# Designing a minibinder against a Flavobacteriaceae Hpt domain

The site on this Hpt domain-containing protein, from unclassified Flavobacteriaceae, posed a problem of mixed chemistry. Its helices displayed aliphatic and aromatic side chains among charges of both signs, so a binder had to cover nonpolar surface without leaving charged groups cut off from water and unpaired.

Target sequence: MDTPNLNYIKELSDGDKKFEEKLLSVLKKEFPLELNSFLNNYQKKDYKKSAEDVHKLKHKISILGLVNGYRVATDFENELKLESDSLYESFMQIINQIKLFLKINPL

Starting minibinder, 72 residues: SVTDGMSPEELERYELEMKLEALQQKLILLKALEKSFIKKYGTGEKKELRKFKKLKKKTKRQIAEVKAKLAQ

Modelled complex:
């Protein structure tokens, strides 16, 4: 099972702690905005716009090291483009892992 | 297993294709993160932007190398 982590972020920053903090700050700012956009579009049953939101969110999922989560998000994005949403609960489990992870890793 | 029954040549090609996919994903993530970084911090963070440029260039070079092997 995937677990969110900072391994990729730490690799990119290569020991530069201020750069690492800036990268994490970027994720903490953008993830809630992209998630809120997805939830709004999904509630409206606008699956095309929901898929665009999932496309952005799946990059964050991958940046946080969730390899299997990225595969689920990709399949869900493709489903939404075809007006299907069977993977919604699986996708939201991944989202909730990230929400918790970002909440407990301040700064 | 996806690799079951593969010849040595088929296995090598499969591994190269998997490596290519991973490198292409890495490049996509680098570009996305760079865009988000610029959106938040602007273009004034020259050191960090040079790191993004260097990492993208390295990843593009690695992609080209794998593509060359697959073309053989």

Both the structures and the changes in binding described here were computed, and none was measured. Each round made substitutions in the binder's parent sequence, meaning the best design up to that point.

## Round 1: Glu34 to Lys

Binder Glu34, in the first helix, had no steady target contact. With Lys there, predicted affinity was higher, and the substitution was carried forward. Lys34 found no steady partner either, although binder Lys26 and Leu30 gained backbone hydrogen bonds to target Tyr8. The benefit may have been indirect, through overall charge or helix placement.

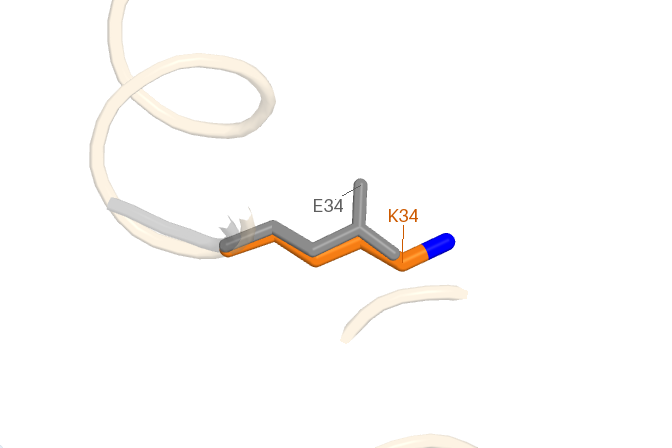
Glu34 to Lys, with the old side chain gray and the new one orange; target residues, blue in close-ups, are too distant to appear here. Each close-up shows one of several predicted models, with close polar atoms joined by dashes; the text counts only contacts that most of the models share.

## Round 2: Tyr41 to Met

Binder Tyr41, late in the first helix, lay against target Lys22 and Val26. Met was predicted to impair binding and was discarded. It reached Lys22 but not Val26, suggesting that a flexible chain covered this patch less well than a ring.

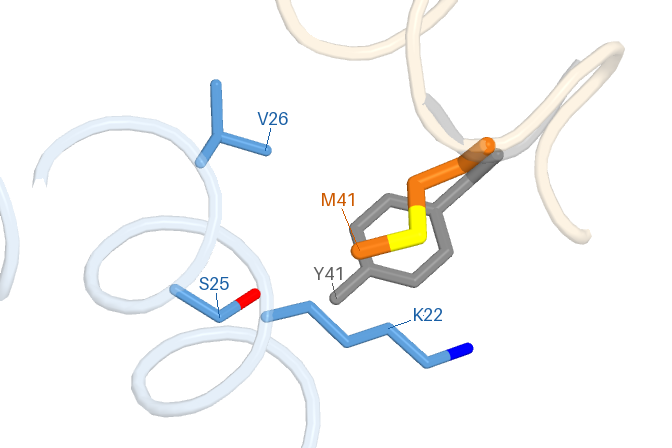
Tyr41 to Met, beside target Lys22, Ser25 and Val26.

## Round 3: Lys40 to Trp

In the first helix, binder Lys40 hydrogen-bonded to target Ser25 and rested on Val26 and Lys29. Trp left predicted binding about the same, so the parent sequence stood. The indole kept that packing and exchanged the Ser25 bonds for one to target Glu30, plausibly an even trade.

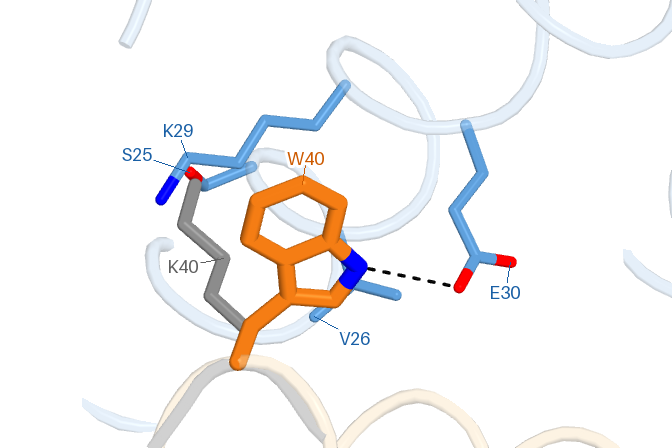
Lys40 to Trp, with target Ser25, Val26, Lys29 and Glu30.

## Round 4: Gln25 to Glu and Phe52 to Arg

Binder Gln25, in the first helix, hydrogen-bonded to target Tyr70, while binder Phe52, in the second, covered target Leu12 and Phe19. The pair came out far behind in the prediction and was dropped. The binder took a different pose, with Glu25 paired to target Lys60 but near the like-charged Glu30, and Arg52 without steady contact. Either new charge could have upset the original fit.

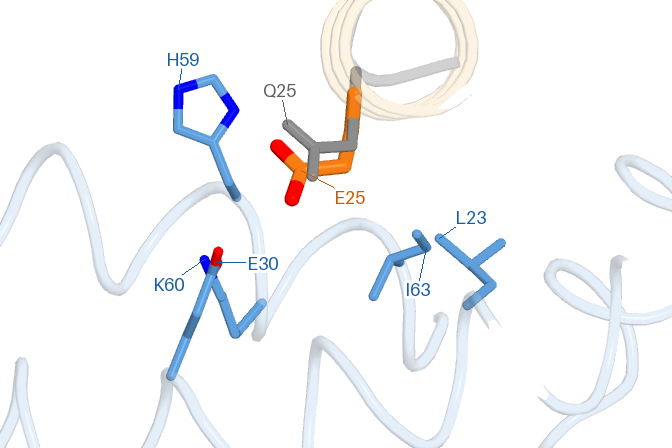
Gln25 to Glu, with the old binder laid onto the new pose near target Glu30, Lys60 and Ile63.

## Round 5: Leu33 to Lys

From the first helix, binder Leu33 nestled against target Leu23 and Ile63. Predicted affinity was far lower with Lys, so Leu stayed. The variant could not be placed reliably on the target, probably because this hydrophobic patch offered nothing to offset burying a charge.

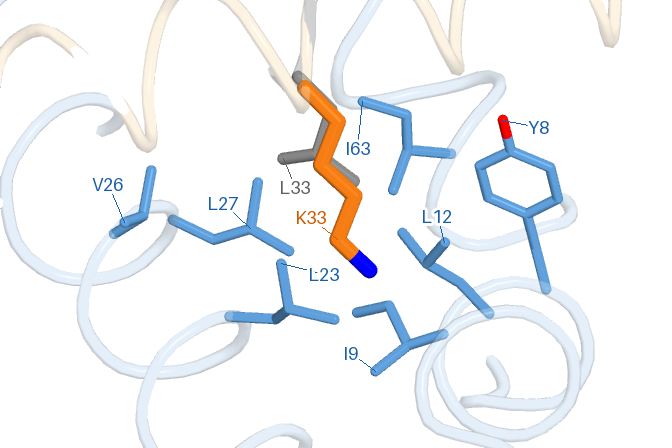
Leu33 to Lys, laid onto the earlier pose among target residues including Leu23 and Ile63.

## Round 6: Glu45 to Lys

Glu45, in the binder's loop, formed a salt bridge with target Lys22. Reversing its charge was computed to be roughly neutral and was not adopted. Lys45 only grazed Lys22, so the bridge apparently contributed little, as is common for ion pairs exposed to water.

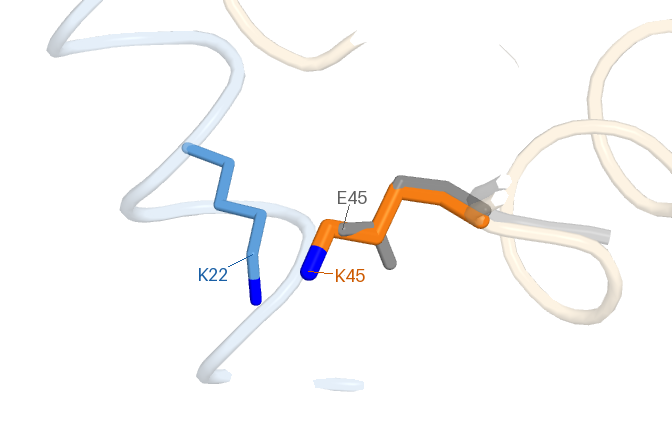
Glu45 to Lys, near target Lys22.

## Round 7: Leu29 to Asn and Phe52 to Leu

Binder Leu29, in the first helix, touched target Tyr8, His59, Ser62 and Ile63; binder Phe52 touched target Leu12 and Phe19. Predicted binding was reduced, and neither substitution was kept. Asn29 hydrogen-bonded to Ser62 but lost His59, and Leu52 lost Leu12. Added polarity, the missing ring or both could have been responsible.

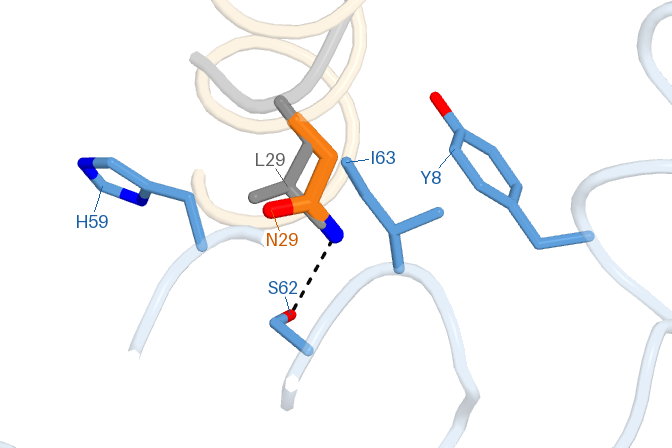
Leu29 to Asn, facing target Tyr8, His59, Ser62 and Ile63.

## Round 8: Leu30 to Phe

Binder Leu30, in the first helix, leaned on target Leu12 and made a backbone hydrogen bond to Tyr8. Phe came out about level in the prediction and was set aside. Its ring contacted both residues, perhaps compensating for the hydrogen bond, which disappeared.

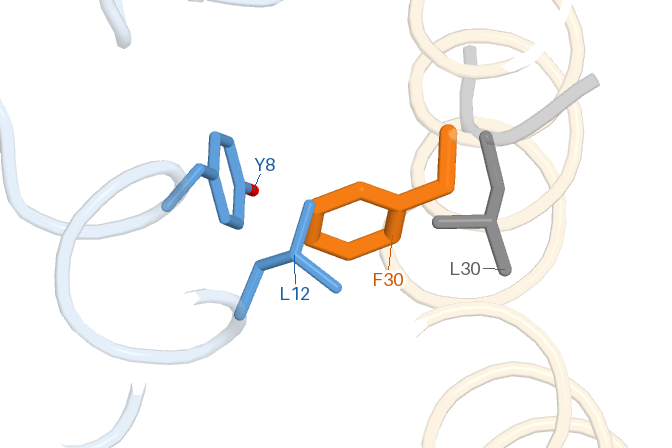
Leu30 to Phe, alongside target Tyr8 and Leu12.

## Round 9: Leu29 to Gly and Glu48 to Gln

Binder Leu29 sat against target Tyr8, His59, Ser62 and Ile63. Binder Glu48, in the second helix, touched target Phe19 and paired with Lys22, but lay near the negative Asp16. Together the substitutions were predicted to improve binding, and both joined Lys34 in the parent sequence.

Gly29 made only glancing contact, while Gln48 kept Phe19 and hydrogen-bonded to Lys22. Binder Glu21 gained a salt bridge to target Arg71, and binder Gln25 a hydrogen bond to the backbone of target Val67. The amide may have relieved repulsion from Asp16, and Gly may have let the helix settle differently; neither was tested alone.

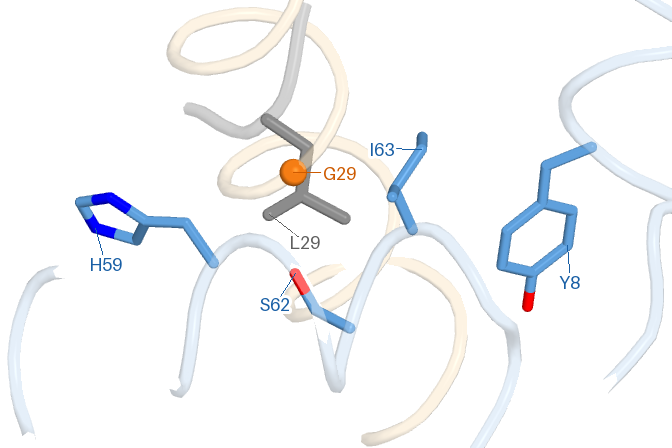
Leu29 to Gly, opposite target Tyr8, His59, Ser62 and Ile63.

## Round 10: Ala32 to Val and Leu55 to Ile

Binder Ala32, in the first helix, met target His59, and binder Leu55, in the second, met target Glu11 and Leu12. The combination was computed to be unfavorable and was dropped. Those contacts survived, and Ile55 added target Tyr8. Both new residues are beta-branched, which may have suited the helices poorly.

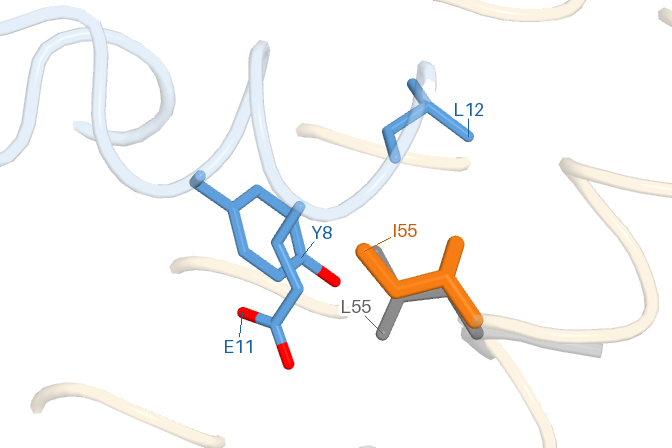
Leu55 to Ile, with target Tyr8, Glu11 and Leu12.

## Round 11: Lys40 to Gly and Leu55 to Met

Binder Lys40 engaged target Ser25, Val26 and Lys29, while binder Leu55 rested on target Glu11 and Leu12. Predicted affinity was lower, leaving the parent sequence in place. Gly40 had no steady contact, and Met55 kept its neighbors while reaching target Tyr8. Lost packing or helix stability at position 40 was a plausible cause, but Met could also have contributed.

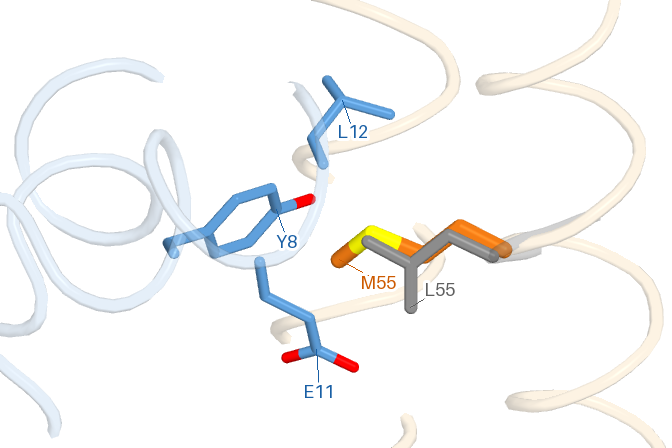
Leu55 to Met, near target Tyr8, Glu11 and Leu12.

## Round 12: Lys40 to Tyr

Binder Lys40 still bonded to target Ser25 and lay across Val26 and Lys29. With Tyr, predicted binding was essentially unchanged, and Lys remained. Like Trp, Tyr preserved the packing and hydrogen-bonded to target Glu30, suggesting that several large side chains with a polar group could serve here.

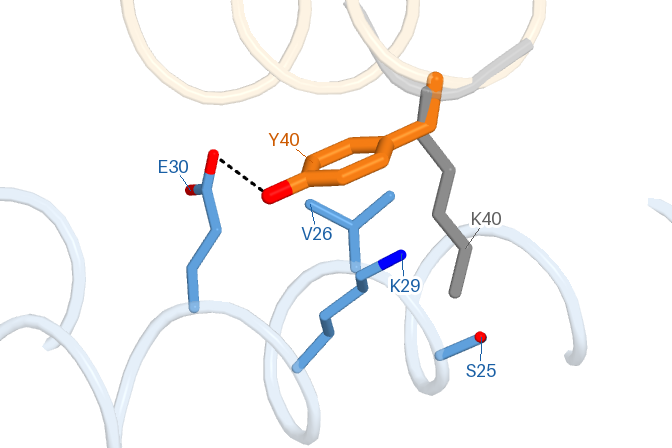
Lys40 to Tyr, among target Ser25, Val26, Lys29 and Glu30.

## Round 13: Ala32 to Lys and Phe37 to Tyr

Along the first helix, binder Ala32 contacted target His59, and binder Phe37 contacted target Phe19 and Lys22. This variant came out behind in the prediction and was discarded. Both new residues kept those partners, but the binder's links to target Val67 and Arg71 vanished. Extra bulk or polarity at either position may have shifted the helix.

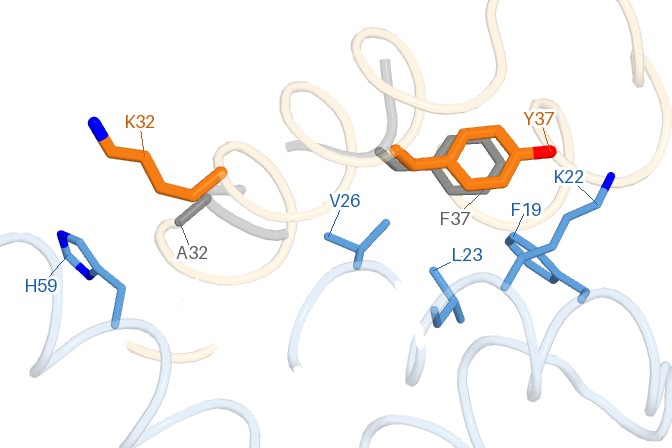
Phe37 to Tyr and Ala32 to Lys, with target residues including Phe19, Lys22 and His59.

## Round 14: Leu30 to Asn

In this parent sequence, binder Leu30 touched target Ile63. Predicted affinity hardly moved with Asn, which was not retained. Asn30 hydrogen-bonded to target Tyr8 instead, and binder Leu33 and Leu55 also reached that ring, possibly making up for the lost packing.

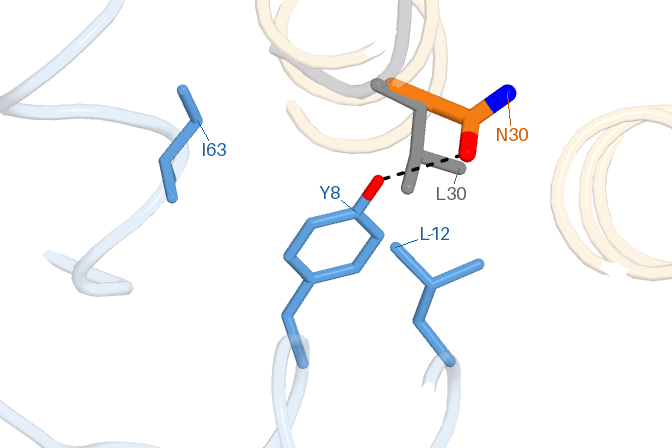
Leu30 to Asn, beside target Tyr8, Leu12 and Ile63.

## Round 15: Tyr41 to Phe

Binder Tyr41 covered target Lys22 and Val26 and now also hydrogen-bonded to Ser25. Removing its hydroxyl made little difference to predicted binding, so Tyr stayed. Phe41 held both packing contacts, unlike Met earlier, implying that the ring mattered more than the hydrogen bond.

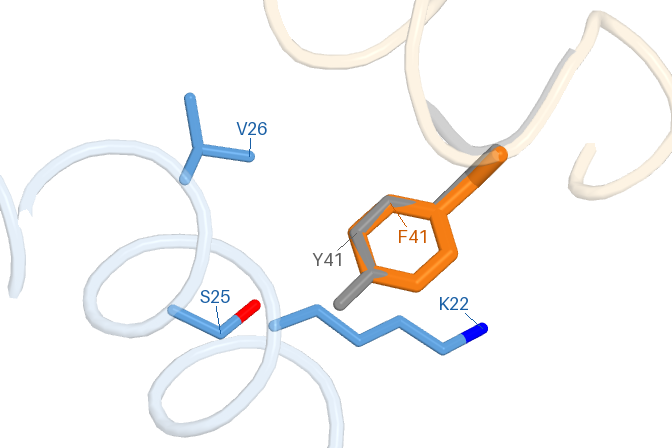
Tyr41 to Phe, with target Lys22, Ser25 and Val26.

## Round 16: Lys26 to Ala and Glu45 to Gln

Binder Lys26, in the first helix, lay on target Tyr8 and paired with Glu11, while binder Glu45 paired with target Lys22. The substitutions were predicted to impair binding and were dropped. Ala26 still touched Tyr8 and Gln45 hydrogen-bonded to Lys22, but both salt bridges were gone. Because position 45 had tolerated charge reversal, losing Lys26 seemed the likelier cause, though it was not isolated.

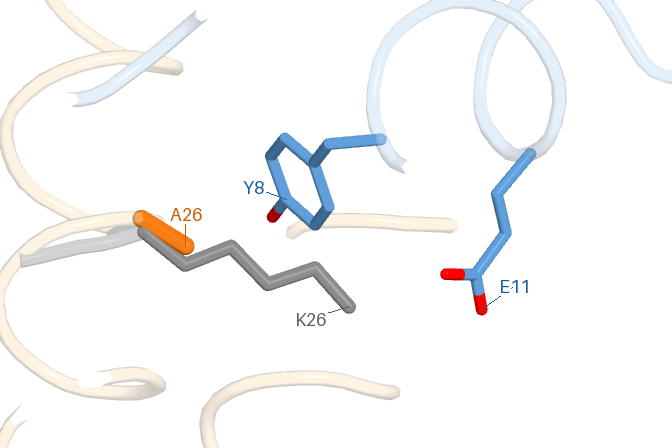
Lys26 to Ala, next to target Tyr8 and Glu11.

## Round 17: Leu55 to Phe

Binder Leu55 fitted against target Glu11 and Leu12. Phe reduced predicted binding and was not kept. It retained both partners and added target Tyr8, while binder Leu30 lost target Ile63 and binder Lys51 lost its hydrogen bond to target Ser13. The larger ring may have displaced the binder enough to outweigh the contacts gained.

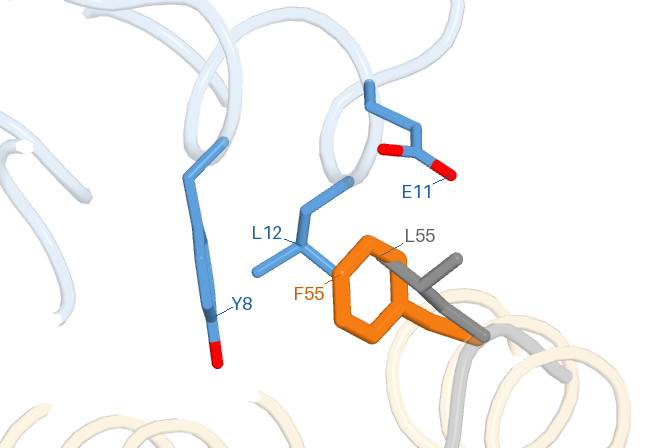
Leu55 to Phe, against target Tyr8, Glu11 and Leu12.

## The resulting design

The best design came from round 9 and carried Glu34 to Lys, Leu29 to Gly and Glu48 to Gln. It came out far ahead of the start in the prediction, with a confidently modelled interface.

Final sequence: SVTDGMSPEELERYELEMKLEALQQKLIGLKALKKSFIKKYGTGEKKQLRKFKKLKKKTKRQIAEVKAKLAQ

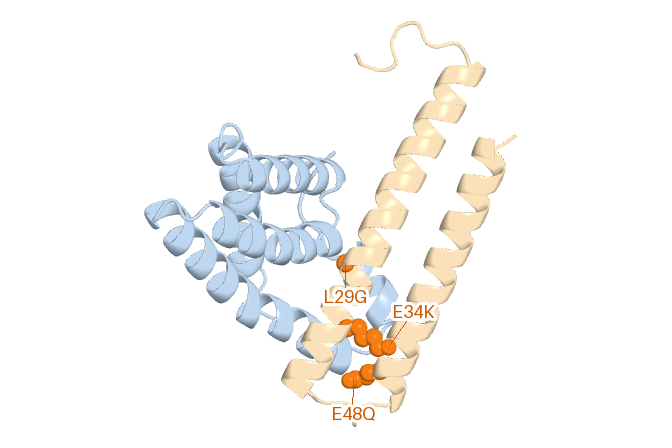
The final complex, with the target pale blue, the binder pale orange and side chains that differ from the start as orange spheres.

## What this target wants from a binder

The predictions favored a nonpolar center, most clearly binder Leu33 against target Leu23 and Ile63. They also favored an aromatic ring at binder position 41, over target Lys22 and Val26, and Leu rather than Phe at position 55. Binder Phe37 and Phe52 shared target Phe19 and seemed worth preserving, although they were only changed alongside other residues.

Around that center, the favored design used binder Gln25 against target Val67 and Tyr70, binder Lys26 against target Glu11, and binder Glu21 against target Arg71. Lys at binder position 34 helped predicted binding without steady contact, and binder Gly29 and Gln48 were supported only as a pair. Binder positions 30, 40 and 45 were more permissive: 30 accepted Phe or Asn, 40 accepted Trp or Tyr, and 45 accepted Lys.

The predictions argued most strongly against placing charge in the nonpolar center. They also gave little reward for extra bulk, even when it added contacts.